# Shaping a minibinder against a thioredoxin family protein

The target, a thioredoxin family protein from an Acholeplasmataceae bacterium: MYKKIFISILLILFLSACNKQPEPVKLPSSAYSLTELREFADFQNLEEKIKSNEAFVLFVYTKHCSACMSFEEVLREFIEERKLTIFSIENSVIPKDTWLDKEVGLVPTVLIIENKKTLAQLDPNKGEHKQYFETVTGFASWFDRYILKE

The starting 73-residue binder: MYYFEKNGYEVYVEDDAFIYIYDKDGNELFAGYIEIIQKIPDNVPEEVLDRLYEYIRRNPRLLRGKKFKPYRR

Backbone model:
Amino acid sequence: MYKKIFISILLILFLSACNKQPEPVKLPSSAYSLTELREFADFQNLEEKIKSNEAFVLFVYTKHCSACMSFEEVLREFIEERKLTIFSIENSVIPKDTWLDKEVGLVPTVLIIENKKTLAQLDPNKGEHKQYFETVTGFASWFDRYILKE
Amino acid sequence: MYYFEKNGYEVYVEDDAFIYIYDKDGNELFAGYIEIIQKIPDNVPEEVLDRLYEYIRRNPRLLRGKKFKPYRR
Repeated sequence: MYKKIFISILLILFLSACNKQPEPVKLPSSAYSLTELREFADFQNLEEKIKSNEAFVLFVYTKHCSACMSFEEVLREFIEERKLTIFSIENSVIPKDTWLDKEVGLVPTVLIIENKKTLAQLDPNKGEHKQYFETVTGFASWFDRYILKE
Repeated sequence: MYYFEKNGYEVYVEDDAFIYIYDKDGNELFAGYIEIIQKIPDNVPEEVLDRLYEYIRRNPRLLRGKKFKPYRR
């Protein structure tokens, strides 16, 4: 009796592990009210946004980073095409030993955040993500996997 | 070629994206391509760097064809 139940439970766990693609999320209507890249002036304002539990997109960068400058151009073009708000935070604003400090090692990075969790990360350390940084079409293909269109 | 002076610091940006920064005494603080701007010394004032970054933002051709070099924070 236990062997058959245990095998069935194990099979269910394997099937769940094979479904890796998260369900896409809807941005709040407020994300479409303005067309901008909106910077958090301090980490507390980011934490206030997270406490809302609403989905949002966060660009993590630093000023003295040529890759960040290149990707910002792509990101701003995407923002203008989609008429939405994406948030940003600069490295010097991020305190050491916070969840964000621990989660982001390389910049530029984009996080999709909902319910206090990172749902997806555009990671410059992943070779398969390279194309997503290079063009608006590339970035859109990554973004649209996780964010429902308005 | 682009040039500016701010707070006694001189900045040169060549058409191939090579950057020079001098202090008010004429000492060379930085010389290098745009891909290594993270190596600009900490003693360059933020307002000088902000003007350099604004120029680069307005002239994105300086970044085209350059190696994508993520920054380790």

The site on the target spans the Thr62–Cys65 loop, helical residues from Ser66 to Glu73, and the Val104–Val107 loop, with Asn91, Asp101, Pro124 and Glu134 also taking part. All structures and binding outcomes here come from computation, not experiment. Each round mutates the parent, the best design so far.

## The binder's tail and core

What does Y71V do in the binder's tail loop?

The modelled interaction gets stronger, and this becomes the parent. Tyr71 touches target Thr62, His64, Cys65 and Val107. Valine keeps only the Cys65 contact and the backbone hydrogen bond to Val107, suggesting that the ring is dispensable and a compact, β-branched residue suits this backbone pairing.

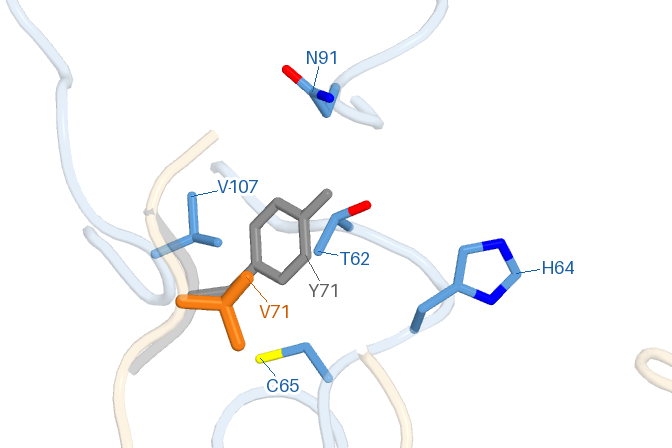
Y71V near target His64, Cys65 and Val107, with the old side chain gray, the new one orange and target residues blue. Throughout, dashed lines are the polar contacts of just the one model drawn; the description keeps to bonds found in a majority of the models.

How do I21L, in a strand, and Q38V, in a loop, fare?

They come out far behind in the prediction, with no reliable placement on the target. Binder Ile21 has no steady target contact, while Gln38 touches target His64. Either a disturbed fold or the altered loop could be responsible.

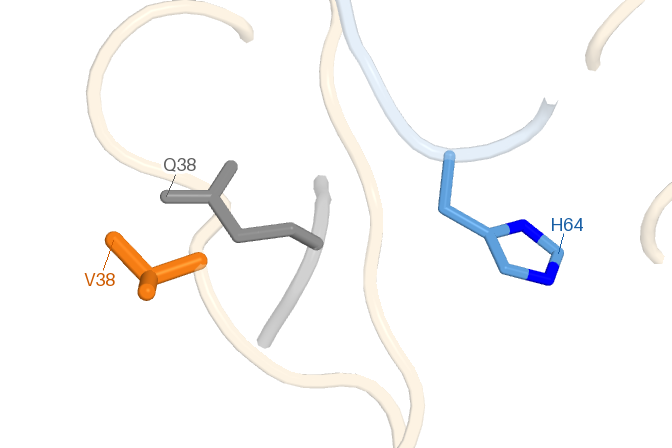
Q38V overlaid on the parent's pose, beside target His64.

What about E35L in that loop with I56Q in the first helix?

The pair is predicted to be very harmful, leaving the binding mode uncertain. Binder Glu35 only grazes target Ser66, but Ile56 rests against target Met69. A polar glutamine may suit that greasy neighbour poorly, though neither mutation is tested alone.

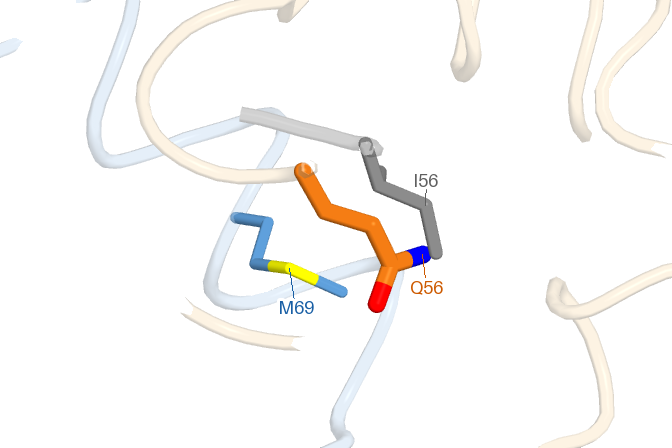
I56Q beside target Met69.

## Loops around target Ser66 and Ala67

What follows from the loop mutations I37N and F68A?

The modelled interaction gets weaker. Binder Ile37 covers target His64, Cys65, Ser66 and Met69, whereas asparagine holds no steady contact. Phe68 reaches target Ala67, Pro108 and Phe133, but alanine meets only Ser66 and Ala67. Both changes remove hydrophobic surface, a plausible shared cost.

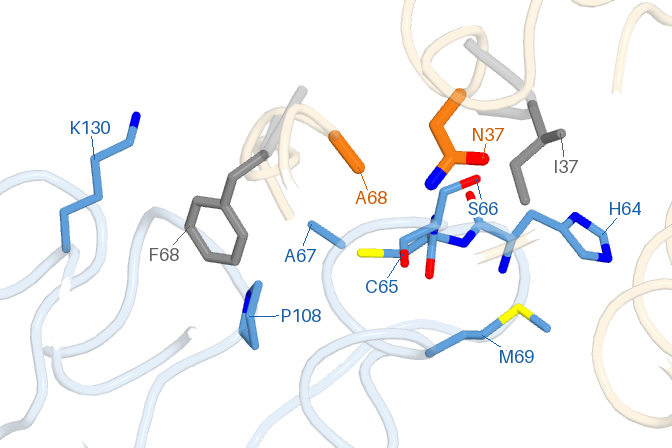
I37N and F68A with target residues including His64, Ala67, Met69 and Pro108.

Does K69L, in the tail, make a difference?

It is predicted to be helpful and is carried forward. Lysine and leucine alike just brush target Ala67, so any benefit is probably indirect. Binder Asp50 gains a hydrogen bond to target His64, and Tyr53 and Arg57 gain contacts with target Cys65 and Met69 respectively, while binder Ile34 and Ile37 lose some contacts.

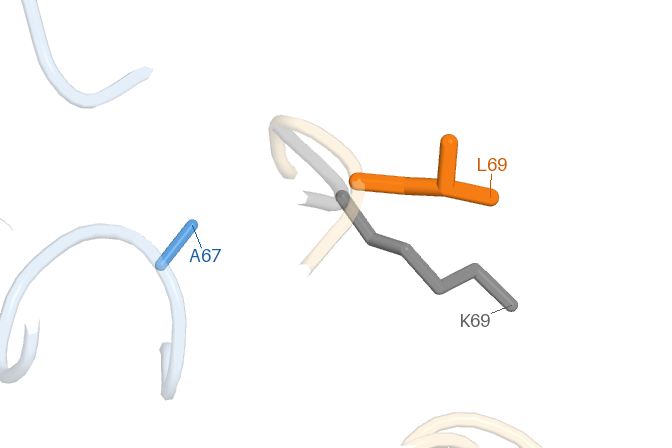
K69L beside target Ala67.

## The first helix and flanking loops

Where do E46Q in the helix and P70V in the tail lead?

The design falls far behind in the prediction and cannot be docked with confidence. Binder Glu46 forms a salt bridge with target Lys63, and Pro70 lies against target Leu106 and Pro124. Losing the charge, the rigid ring or both could explain this.

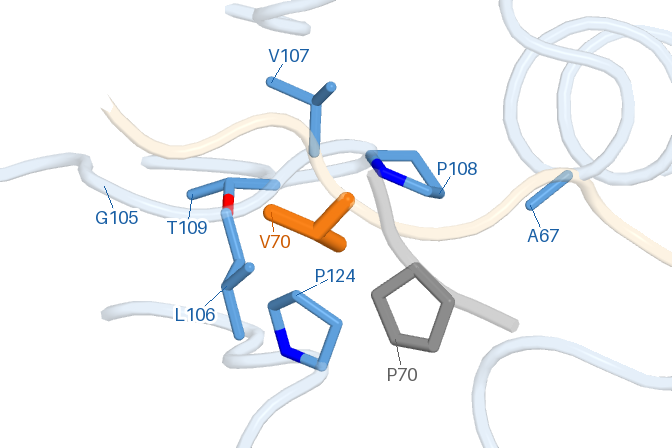
P70V overlaid on the parent's pose, with target residues including Leu106 and Pro124.

How does Q38R compare with the parent?

It is predicted to be harmful. In this parent the loop's Gln38 has no steady target contact, nor does arginine find one. Binder Tyr53 even gains a hydrogen bond to the backbone of target His64, so the contacts do not explain the decline.

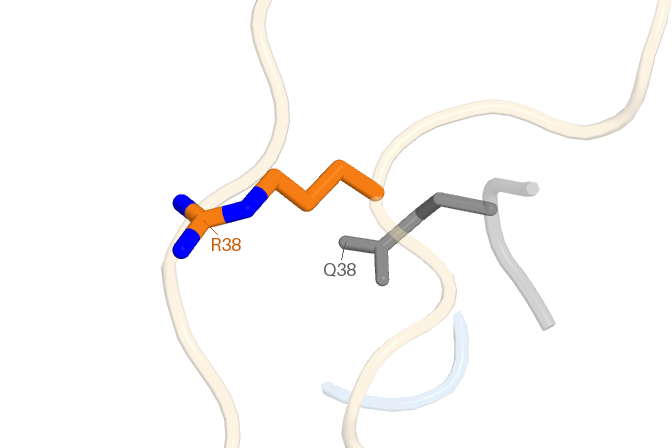
Q38R, with no target residue close enough to draw.

## The tail along the target's helix

What happens with R64L and F68Y?

The modelled interaction gets much weaker. Binder Arg64 forms a salt bridge with target Glu73, which leucine cannot replace. Tyr68 touches the same target residues that Phe68 now does: Ser66, Ala67 and Ser70. The lost bridge is the more visible suspect, but the added hydroxyl may also matter.

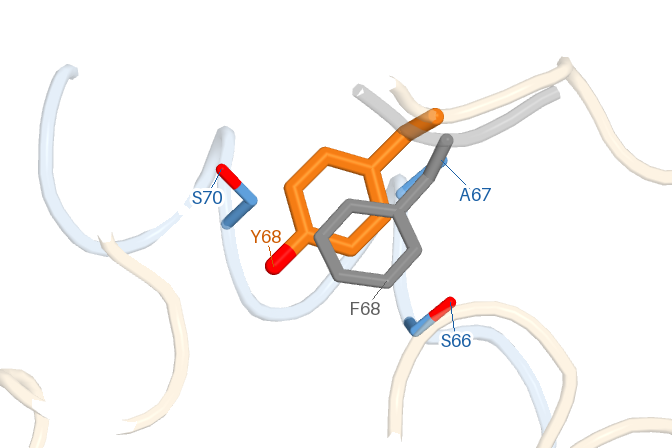
F68Y beside target Ser66, Ala67 and Ser70.

And with R64E and F68M?

This pair is predicted to be very harmful, and no trustworthy complex emerges. Glutamate would face target Glu73 with a like charge, while methionine replaces a flat ring with a flexible chain. Their effects cannot be separated.

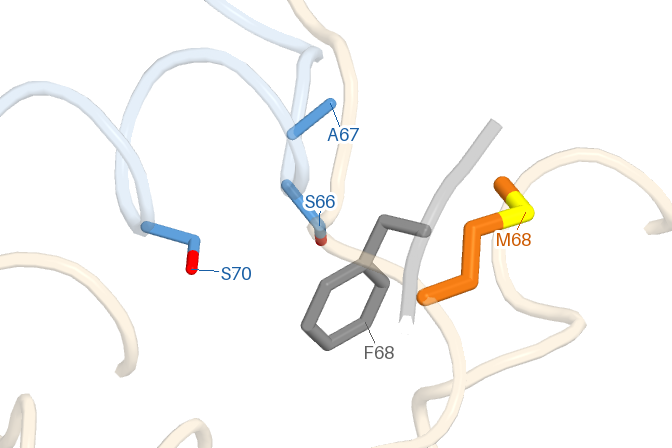
F68M overlaid on the parent's pose, near target Ser66, Ala67 and Ser70.

What comes of R57D in the helix with P70F in the tail?

The variant lands far behind in the prediction, its position unresolved. Binder Arg57 touches target Met69 and pairs with target Glu72, which a short, acidic aspartate would likely repel. Phenylalanine may also crowd the space Pro70 occupies by target Leu106 and Pro124.

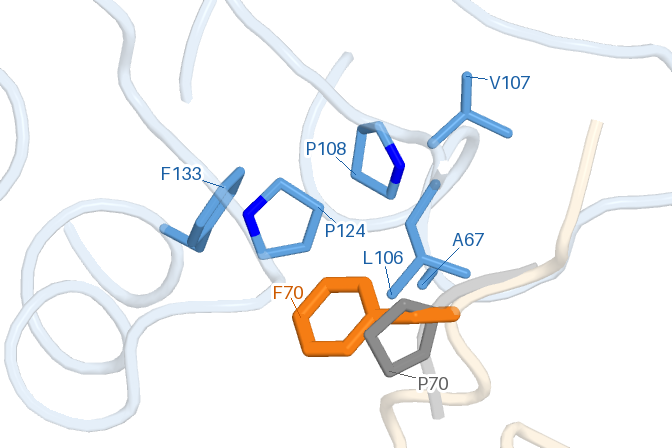
P70F with target residues including Leu106, Pro124 and Phe133.

What does F68G do alone?

It is predicted to be very harmful, with no dependable pose. Glycine removes the side chain lying over target Ser66, Ala67 and Ser70 and frees the backbone. Both may count, since the earlier variant with alanine here still docks.

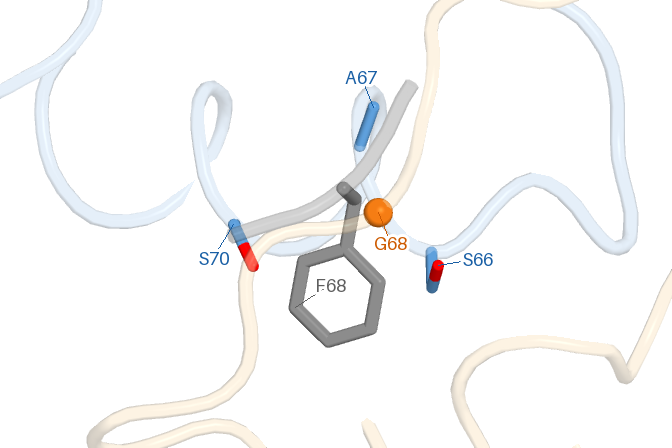
F68G beside target Ser66, Ala67 and Ser70.

## The C-terminus near target Asp101

How do G32A, in a strand, and R73K, at the C-terminus, perform?

They come out ahead in the prediction, and both join the parent. Binder position 32 has no steady target contact before or after. Lys73 keeps arginine's salt bridge to target Asp101 and its hydrogen bonds to the Asp101 and Val104 backbone, but gives up others to target Asn91 and Gly105, along with some packing. Binder Ile34 and Leu63 now touch target Ser66. Either mutation could supply the gain.

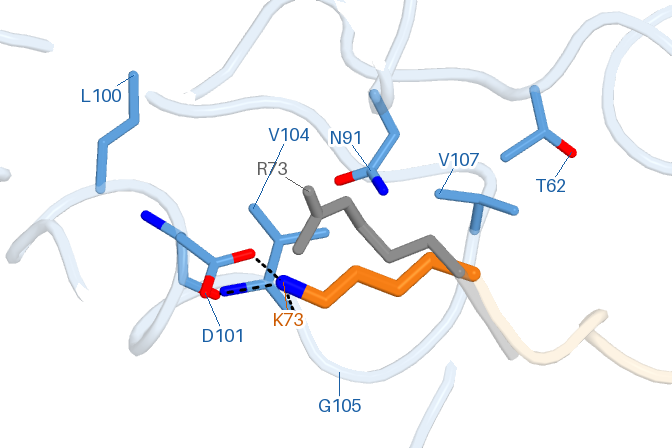
R73K with target residues including Asn91, Asp101 and Val104.

What is the effect of I34R, in a loop, with K73E?

The modelled interaction gets far weaker, and the binder's placement becomes unreliable. Arginine puts a long, charged chain where Ile34 meets target Ser66. Glutamate reverses the charge facing target Asp101, probably turning attraction into repulsion, though both mutations may contribute.

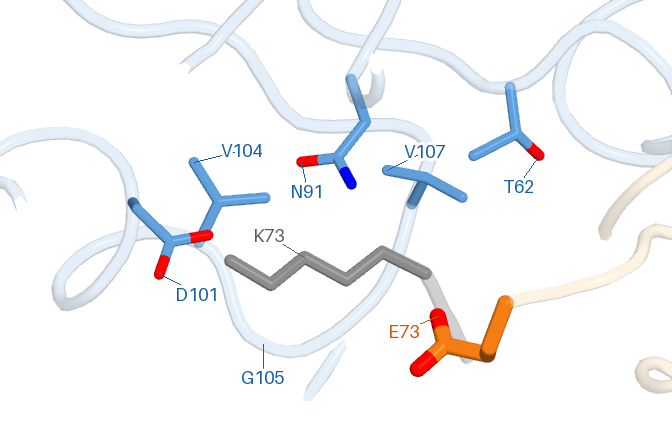
K73E overlaid on the parent's pose, near target Asn91, Asp101 and Val104.

## Target Lys63, His64 and Pro124

How do the helix mutations E46L and L49K fare?

They are predicted to be very harmful. Unlike Glu46, leucine makes no salt bridge to target Lys63 and scarcely reaches target His64. Binder Lys49 touches His64 as Leu49 does, but its positive charge may be unwelcome in the neighbourhood of Lys63.

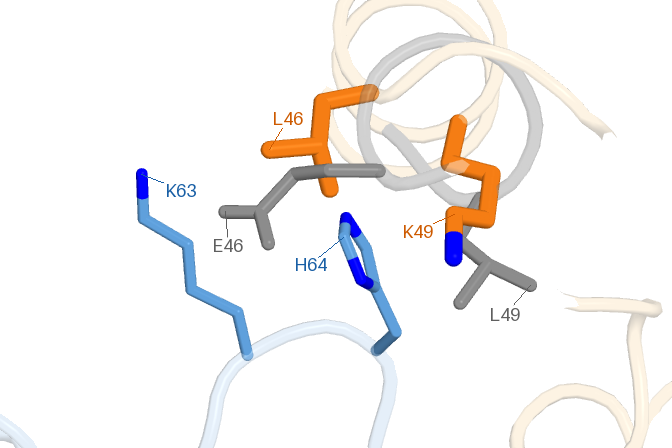
E46L and L49K beside target Lys63 and His64.

What about D50P in the same helix?

It trails far behind in the prediction and yields no convincing arrangement. Binder Asp50 pairs with target Lys63 and hydrogen-bonds to target His64. Proline can do neither with its side chain and may also kink the helix.

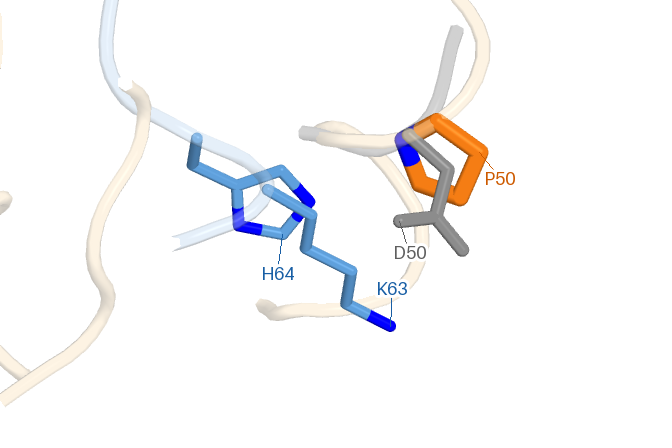
D50P overlaid on the parent's pose, beside target Lys63 and His64.

How does E46S do by itself?

The modelled interaction gets weaker. Serine loses the salt bridge to target Lys63 and hardly reaches target His64. With the glutamine and leucine variants, this suggests that binder position 46 benefits from a negative charge.

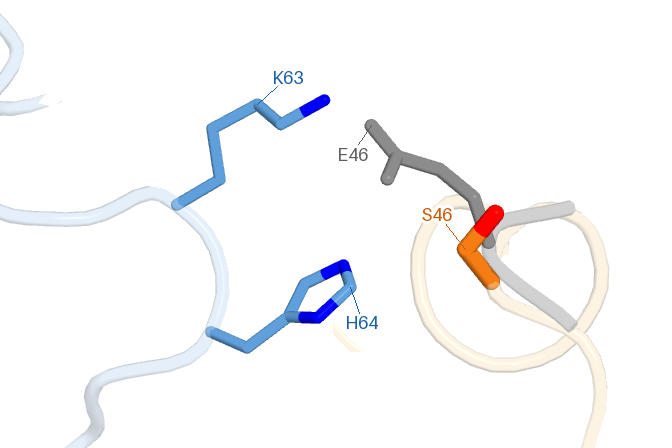
E46S beside target Lys63 and His64.

What does P70A do in the tail?

It is predicted to be very harmful. Alanine still touches target Leu106 and Pro124, so the contacts explain little. Proline's ring may hold the tail in shape, which would also fit the valine and phenylalanine variants.

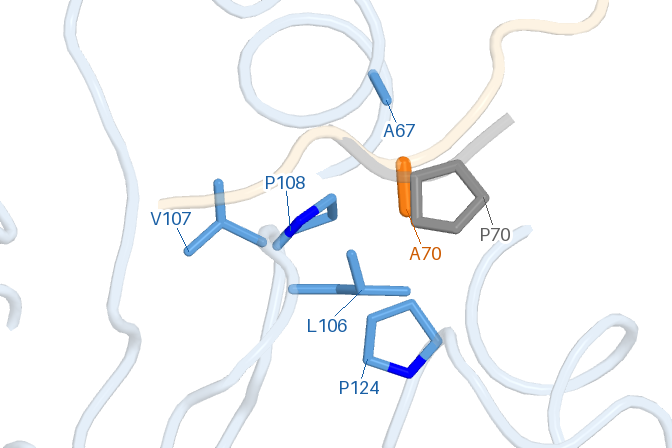
P70A with target residues including Leu106 and Pro124.

## What the target wants

The best design carries G32A, K69L, Y71V and R73K, and comes out far ahead of the start in the prediction, with a confidently modelled interface: MYYFEKNGYEVYVEDDAFIYIYDKDGNELFAAYIEIIQKIPDNVPEEVLDRLYEYIRRNPRLLRGKKFLPVRK

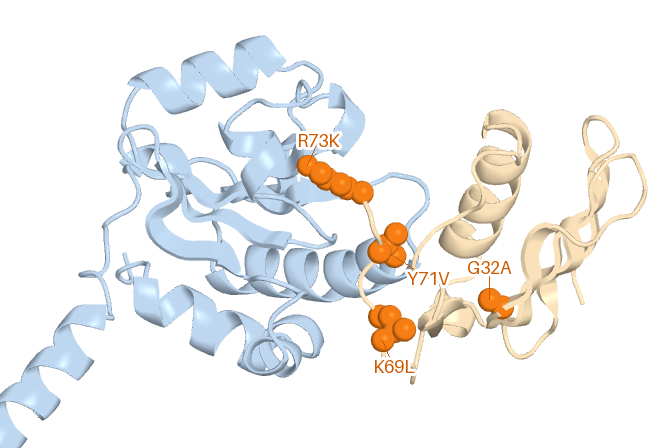
The final complex, target pale blue and binder pale orange, with mutated side chains as orange spheres.

The predictions favor matched charges: binder Glu46 and Asp50 against target Lys63, and binder Arg57, Arg64 and Lys73 against target Glu72, Glu73 and Asp101 respectively. Support for those basic residues comes from paired mutations. Binder Lys67 also pairs with target Glu134, though it is never varied.

Among these charges, the modelled interface uses hydrophobic side chains, with binder Leu49, Tyr53, Ile56 and Leu63 covering target His64 through Met69. In the tail, the predictions favor phenylalanine at 68, leucine over lysine at 69, rigid proline at 70, and compact valine over tyrosine at 71, where the backbone bonds to target Val107.

They argue against removing or reversing the paired charges, putting proline at helix position 50, stripping Phe68 to glycine, or replacing Pro70, even with a residue that keeps its contacts.